User: The target is toxin CcdB from the Rhizobium/Agrobacterium group.

Target sequence: MGRFHVYRLKHGGALALDLQADLLSDLQTRTVVPLLLPVDIPRLIGRLNPRFEIDGQPYVMATQFIGVIPVSELGQHVADVTRHADVITAATDFLFQGF

Starting binder: MSEEERRRRVIRQLLAFFQANLKGVLMQTENAPLAVAEELLGAAYRSGRAGLALYGGDADRAIRELERAHRRLLRAAERRARRRQ

Folding the sequences together gives this model.
């Protein structure tokens, strides 16, 4: 498991983007955000919710739903989105600056 | 897929994520103080209301209830962190 890697939850099929630093990888939980299908819903904000393509499919990072998930709930590895680290970090910085 | 179908799928994904998040908070709060348990119960209540709203076709209400559930989970994590300090 690694920071900026994407996993499918074992239950419900949601994608979780791992934000936890590699030095903390032995913890029983991971800090993650969901990656969601793109929809026009009122609570998604552009710079807080950047979009990525994973295997040609667009996803939205739902940063405001950042959470802690047991490692045992993270299933199949889906992608490495480390190339998007600057955009992901900007979104989390925006969240914590008191938007 | 219609926009309504896509929104319902997104809400189902968020419900699954919140259930996993609740498990993670419970693991971090083994022997949790009463105040933490109350926030976790509030989160579960709001998640249930989101599910009912989804089945009733009210996607906007389902989203609002999920946001309320998330705030409860954040408060549970915050209360647990303070107790450890």
């Amino acid at each position: 498991m690694g920071r900026f890697h994407v996993y499918r939850l074992k239950h419900g099929g949601a994608l979780a983007l791992d934000l936890q630093a590699d030095l903390l990888s032995d913890l029983q939980t991971r800090t993650v955000v969901p990656l969601l299908l793109p929809v026009d819903i009122p609570r998604l904000i552009g710079r807080l919710n950047p979009r990525f393509e994973i295997d040609g499919q667009p996803y939205v990072m739902a940063t405001q739903f950042i959470g802690v998930i047991p490692v045992s709930e993270l299933g199949q590895h889906v992608a490495d989105v480390t190339r998007h680290a600057d955009v992901i970090t900007a979104a989390t910085d925006f969240l914590f600056q008191g938007f | 897929m219609s926009e309504e179908e896509r929104r319902r799928r997104v809400i189902r994904q968020l419900l699954a994520f919140f259930q996993a998040n609740l498990k993670g908070v419970l693991m971090q709060t083994e022997n949790a103080p009463l105040a933490v348990a109350e926030e976790l119960l509030g989160a579960a209540y709001r998640s249930g209301r989101a599910g009912l709203a989804l089945y009733g076709g009210d996607a906007d209400r389902a989203i609002r209830e999920l946001e309320r559930a998330h705030r409860r989970l954040l408060r549970a994590a915050e209360r647990r962190a303070r107790r450890r300090q």

Advisor: All structures and effects on binding discussed here are computed estimates, with no experimental test behind them.

User: With the starting binder as the reference, what does Asp60→Leu do?

Advisor: Asp60, in the binder's third helix, only grazes target Pro42. The substitution is predicted to be very harmful, and the variant cannot be placed reliably on the target. So slight a contact does not explain this, though the aspartate may matter to the binder's own fold.

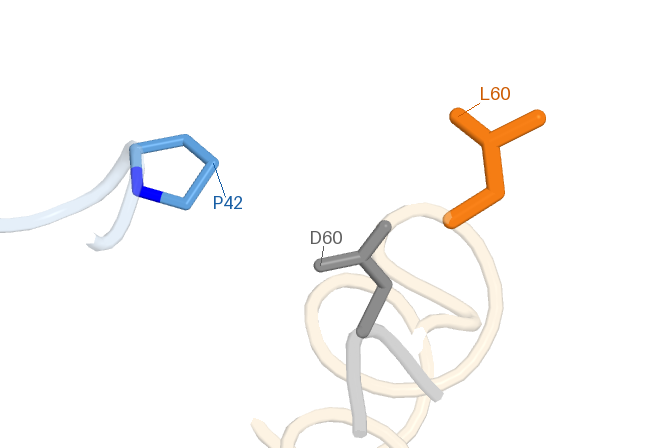
Asp60→Leu is shown near target Pro42 with the variant laid onto the earlier pose, the old side chain gray, the new one orange and the target blue. Dashes in these pictures mark polar contacts in a single prediction; the text follows the consensus of the predictions, so the two can differ.

User: What about Met27→Glu?

Advisor: Met27, in the first helix, rests against target Gln28 and Pro70. Glutamate here is predicted to be strongly harmful. No dependable binding arrangement emerges, perhaps because a charged group is a poor replacement for a flexible, nonpolar side chain against a proline ring.

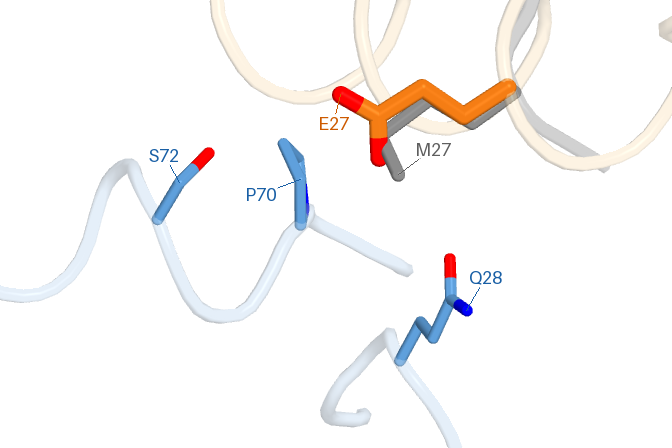
Met27→Glu is shown with target Gln28, Pro70 and Ser72.

User: How does Leu14→Met fare?

Advisor: Leu14, also in the first helix, lies against target Leu36 and Phe65. The change is predicted to be harmful. Methionine keeps both partners and adds Pro34, but contacts earlier in the helix rearrange: binder Arg9 trades target Leu37 for a salt bridge with Asp40, and binder Glu3 loses its hydrogen bond to the target backbone. Branched leucine may seat the helix better.

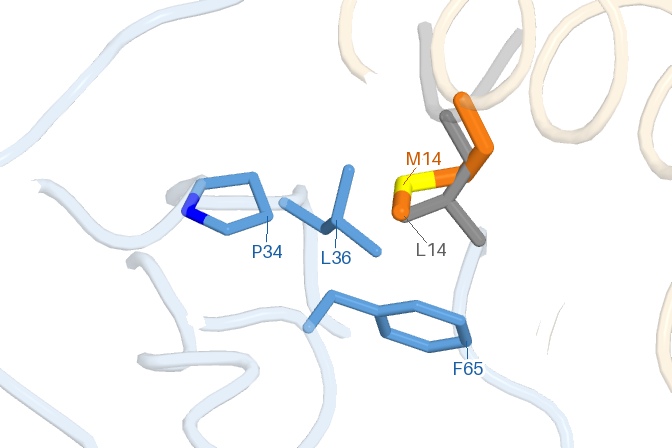
Leu14→Met is shown with target Pro34, Leu36 and Phe65.

User: And Phe18→Met + Glu67→Tyr?

Advisor: Phe18 in the first helix has no lasting target contact in this reference. Glu67 in the third touches target Phe65 and forms a salt bridge with Arg43. Together the substitutions are predicted to be harmful. The binder shifts, Met18 finds no steady partner, and Tyr67 merely brushes target Phe99. Losing the charge pair is a plausible cause, but the two effects cannot be separated.

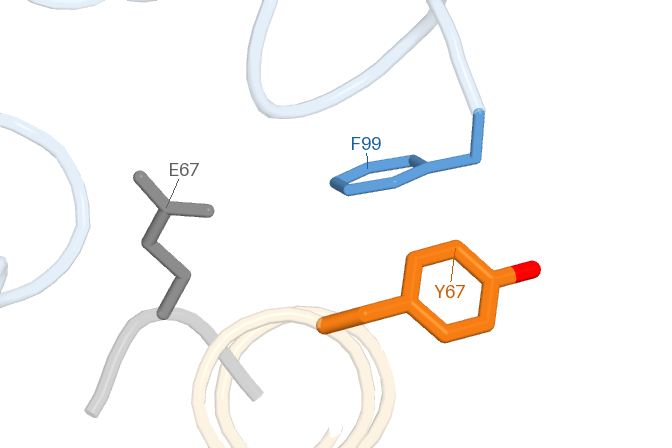
Glu67→Tyr is shown near target Phe99, with the old binder laid onto the new pose.

User: What happens with Ala69→Lys?

Advisor: Ala69 sits in the third helix without a steady target partner. Lysine is predicted to be very helpful, and this variant becomes the reference. Lys69 makes no steady contact either. Elsewhere, binder Gln28 settles against target Thr29 and Val68, and binder Val10 against target Asp40, while the start of the first helix loses contacts with target Val39 and Asp40. The benefit seems indirect, possibly through altered surface charge or helix positioning.

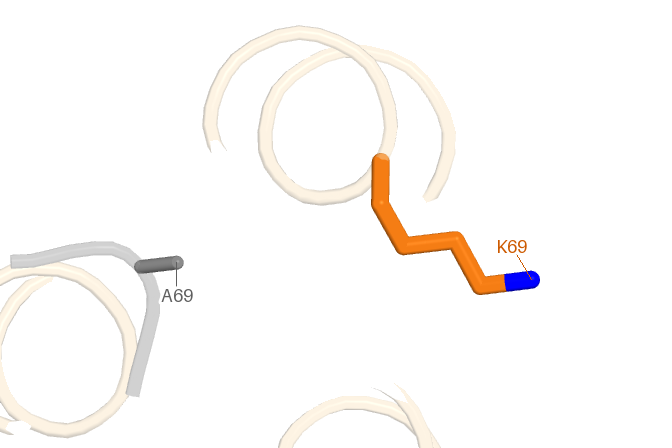
Ala69→Lys is shown with the old binder laid onto the new pose and no target residue close enough to draw.

User: What does Gly51→Glu do?

Advisor: Gly51, in the second helix, is just within reach of target Phe65. This variant is predicted to be severely harmful. Glu51 presses against that ring, while binder Leu54 loses its contact with it. Holding a carboxylate against an aromatic surface probably costs favorable interactions with water.

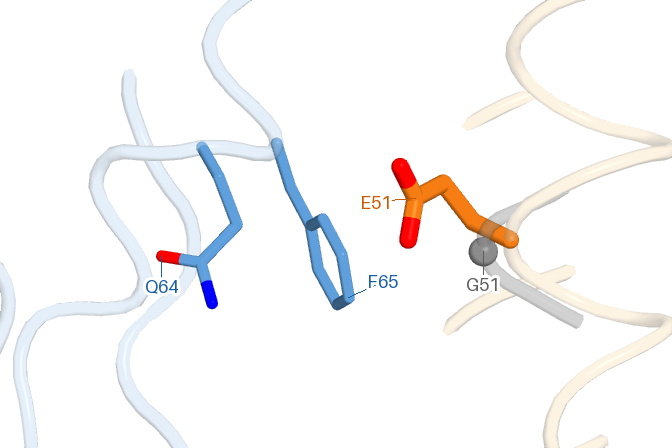
Gly51→Glu is shown with target Gln64 and Phe65.

User: How about Ala20→Leu?

Advisor: Ala20, in the first helix, meets target Ile69 and Glu73. Leucine is predicted to be harmless but no improvement, so the reference keeps alanine. Leu20 additionally reaches target Leu9, while binder Phe17 exchanges target Val33 for Gly67. There appears to be room here, with little reward for filling it.

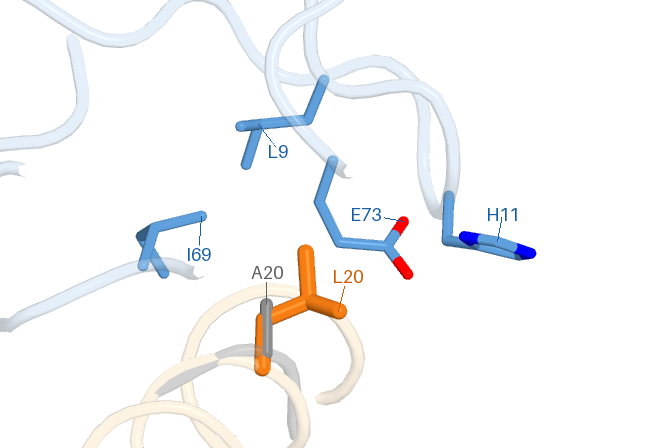
Ala20→Leu is shown with target Leu9, His11, Ile69 and Glu73.

User: What comes of Asn21→Tyr + Glu30→Lys?

Advisor: Asn21, in the first helix, touches target Gly67 and hydrogen-bonds to the backbone of Val68. Glu30, in a binder loop, skims target Gln28. The pair is predicted to be very harmful. Tyr21 lies against Gly67 and Val68 without the hydrogen bond, and Lys30 still only skims the target. The lost bond, the charge reversal or both could be responsible.

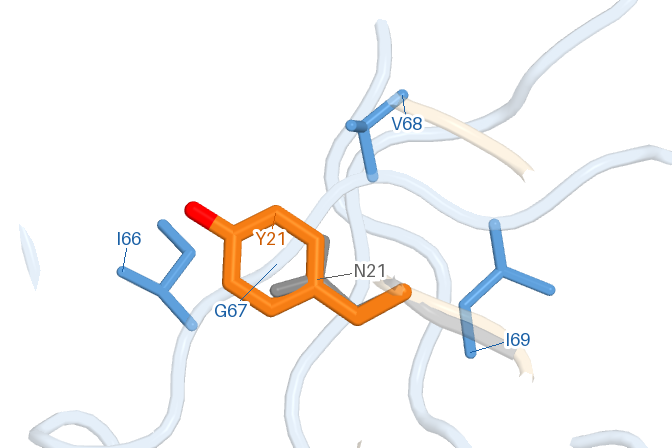
Asn21→Tyr is shown with target Ile66, Gly67, Val68 and Ile69.

User: And Ala20→Val + Gln28→Tyr?

Advisor: Ala20 contacts target Ile69 and Glu73. Binder Gln28, late in the first helix, hydrogen-bonds to target Thr29 and nestles against it and Val68. A large harmful effect is predicted. Val20 keeps alanine's partners, but Tyr28 loses the bond and hardly reaches Thr29. Binder Phe17 and Leu54 also let go of target Ile69 and Pro42, respectively. Losing glutamine's polar fit may matter, although valine's weak preference for helices could contribute too.

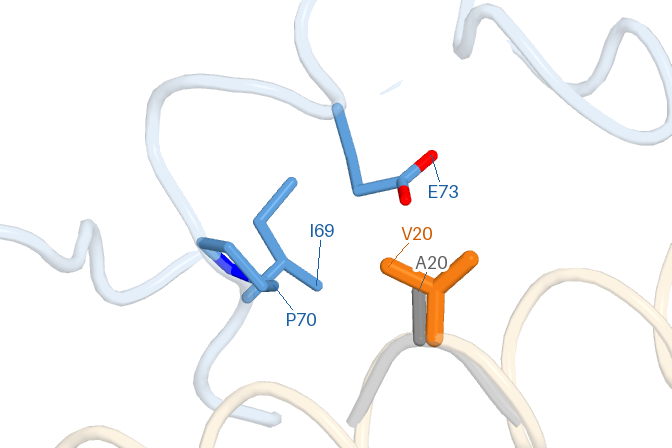
Ala20→Val is shown with target Ile69, Pro70 and Glu73.

User: What about Asn21→Leu?

Advisor: This replaces the amide that sits by target Gly67 and bonds to the Val68 backbone. It is predicted to be highly harmful. Leucine touches target Gly67, Val68 and Ile69 but cannot make the bond, while binder Phe17 loses Ile69 and binder Leu54 loses target Phe65. Disturbed packing around the new side chain may matter more than the missing bond itself.

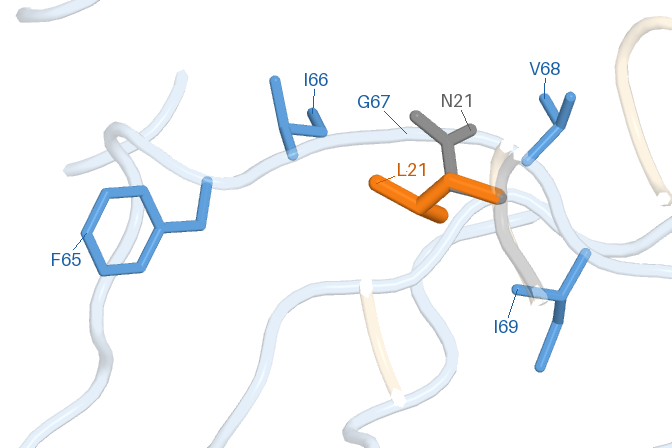
Asn21→Leu is shown with target Phe65, Ile66, Gly67, Val68 and Ile69.

User: How does Ala16→Gly + Gly51→Ala turn out?

Advisor: Ala16, in the first helix, lightly touches target Leu9, His11 and Gly12, and Gly51 grazes target Phe65. The combination is predicted to be helpful, and both substitutions enter the reference. Gly16 stays in faint contact with the same loop, Ala51 now rests on Phe65, and binder Lys23 packs closer to target Glu73. A methyl group may suit the ring, or glycine may ease the approach to the loop; this variant cannot tell which.

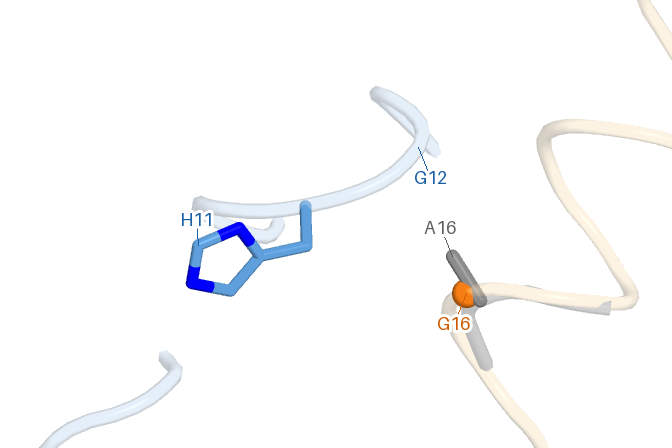
Ala16→Gly is shown with target His11 and Gly12.

User: What does Gly42→Asp do?

Advisor: Gly42, in the binder's second helix, has no consistent contact with the target. Aspartate is predicted to be harmless, with no gain, and is not kept. It finds no target partner either, which probably explains the indifference.

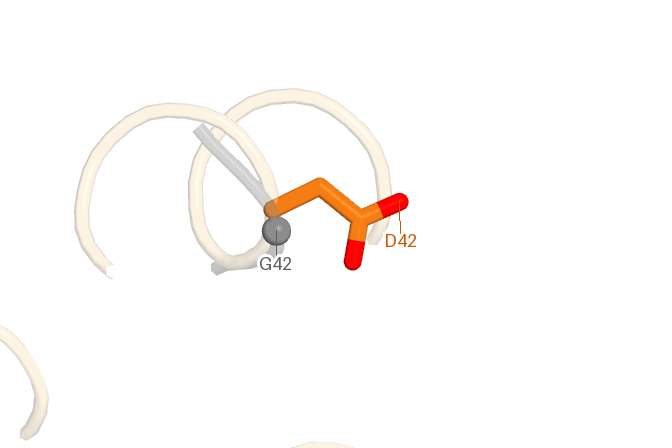
Gly42→Asp is shown with no target residue near enough to draw.

User: And Leu40→Arg?

Advisor: Leu40, in the same helix, also lacks a steady target contact. The prediction is that arginine is helpful, so it joins the reference. Arg40 gains no lasting partner, and the contacts do not explain the improvement. One possibility is that a charged side chain suits this part of the binder better than a greasy one.

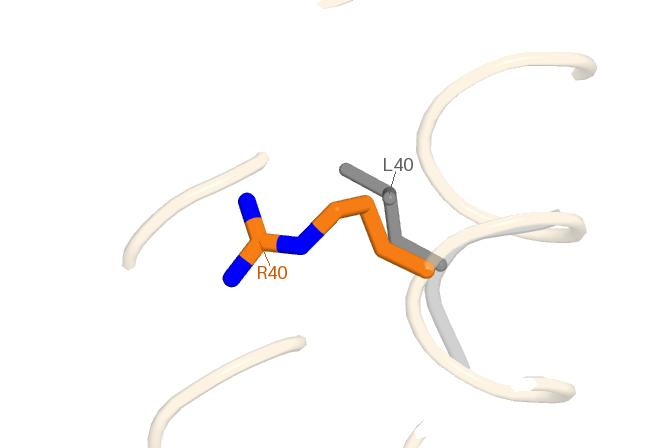
Leu40→Arg is shown with no target residue within drawing range.

User: What happens with Ala51→Gly?

Advisor: This removes the methyl group resting on target Phe65. The reversal is predicted to be harmless, and the reference retains Ala51. Gly51 again only grazes the ring, so the closer contact seems dispensable. That points toward Gly16 as the source of the earlier paired gain, though the binder now also carries Arg40.

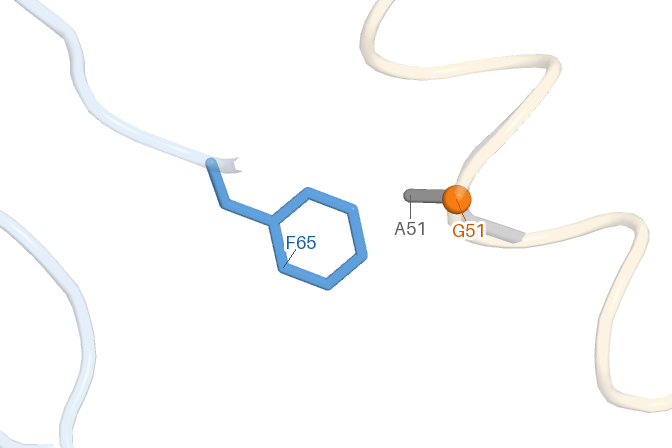
Ala51→Gly is shown with target Phe65.

User: How about Gln13→Tyr + Ala51→Trp?

Advisor: Gln13, in the first helix, lies against target Gly13 and Ala14, and Ala51 against target Phe65. These substitutions are predicted to be harmful together. Tyr13 adds contacts with target Leu35 and Leu36 and hydrogen-bonds to the backbone of Leu15 and Leu35, while Trp51 covers target Gln64 and Phe65. The added contacts do not account for the loss. Either bulky ring might introduce strain.

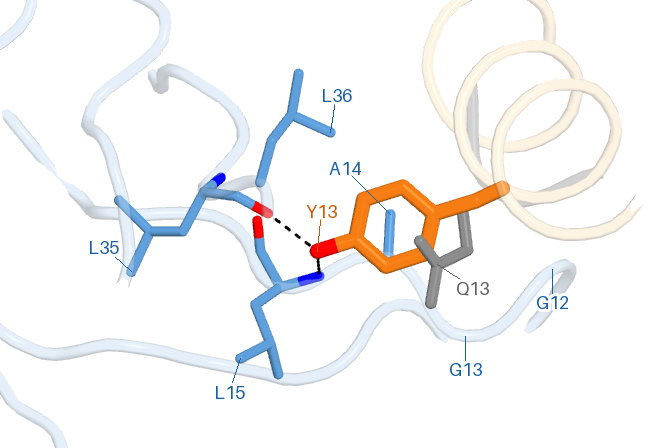
Gln13→Tyr is shown with target Gly12, Gly13, Ala14, Leu15, Leu35 and Leu36.

User: What does Asn21→Tyr do by itself?

Advisor: In the current reference, Asn21 hydrogen-bonds to the backbone of target Val68. Tyrosine is predicted to be harmless, though without benefit, so asparagine stays. The ring lies against target Gly67 and Val68, perhaps making up for the bond without disrupting neighbors as leucine does. The earlier harm from Asn21→Tyr + Glu30→Lys may therefore reflect Lys30 or the different reference.

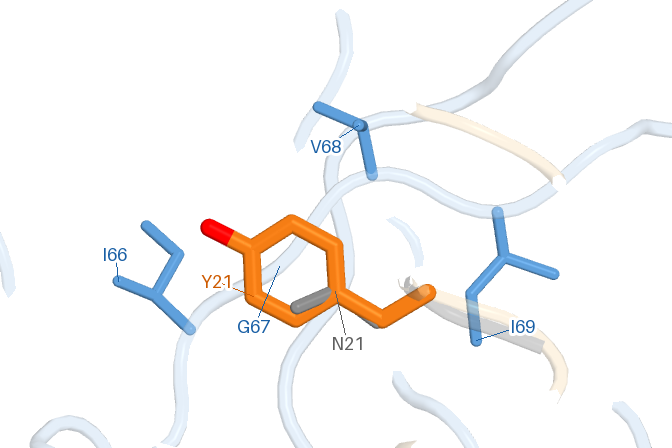
Asn21→Tyr is shown beside target Ile66, Gly67, Val68 and Ile69.

User: And Phe17→Ile?

Advisor: Phe17, midway along the first helix, reaches target Leu9, Val32, Val33, Pro34, Gly67 and Ile69. Isoleucine is predicted to be harmful. It retains only Leu9 and Pro34, suggesting that a shorter, branched side chain cannot span this hydrophobic patch as the ring does.

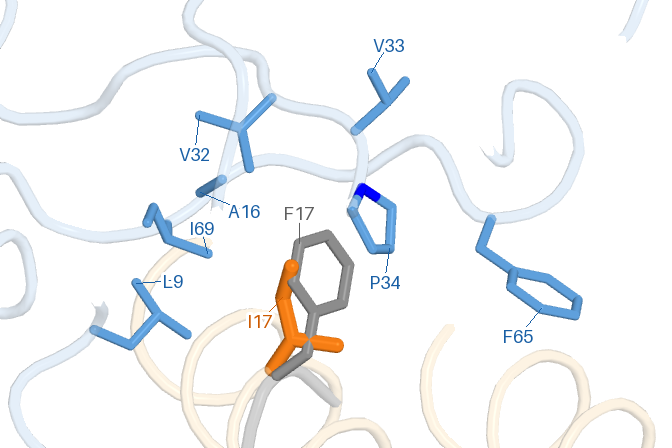
Phe17→Ile is shown with target Leu9, Ala16, Val32, Val33, Pro34, Phe65 and Ile69.

User: Which design comes out best overall?

Advisor: It carries Ala16→Gly + Leu40→Arg + Gly51→Ala + Ala69→Lys. Together these are predicted to be very helpful relative to the start, and the interface is modeled with confidence.

Final binder: MSEEERRRRVIRQLLGFFQANLKGVLMQTENAPLAVAEERLGAAYRSGRAALALYGGDADRAIRELERKHRRLLRAAERRARRRQ

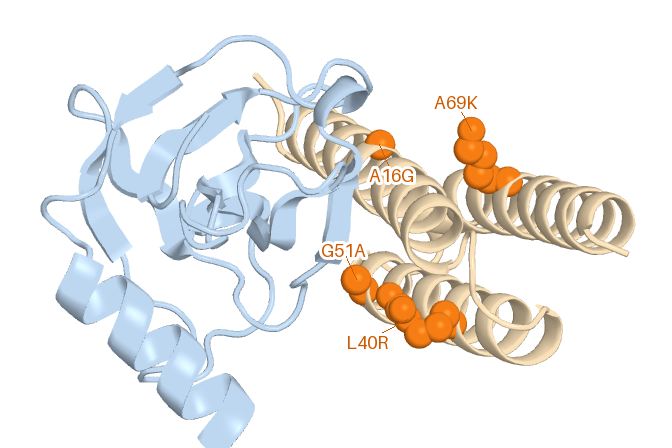
The whole final complex is shown with the target pale blue, the binder pale orange and the side chains that differ from the start as orange spheres.

User: What does this target want from a binder?

Advisor: The predictions favor a first helix with a hydrophobic center: aromatic Phe17 across the target patch around Val32, Pro34 and Ile69, Leu14 against target Pro34 and Phe65, and nonpolar Met27 by target Pro70. Polar contacts surround it. Binder Gln28 bonds to target Thr29 and binder Asn21 to the Val68 backbone, although tyrosine can stand in at position 21. Binder Arg9 and Lys23 form modeled salt bridges with target Asp40 and Glu73, and the second helix's Leu54 and Tyr55 cover target Pro42, but no variant probes those binder residues directly.

Small residues are favored at binder positions 16 and 51, and alanine suffices at 20. Positive side chains at binder positions 40 and 69 are predicted to help without steady target contact.

The predictions argue against glutamate at binder positions 27 or 51, leucine at 21 or 60, methionine at 14 and isoleucine at 17. Replacing binder Gln28, Glu30 or Glu67, or putting large rings at 13 and 51, is also suspect, though that evidence comes only from paired substitutions. Extra contacts alone do not reliably improve predicted binding.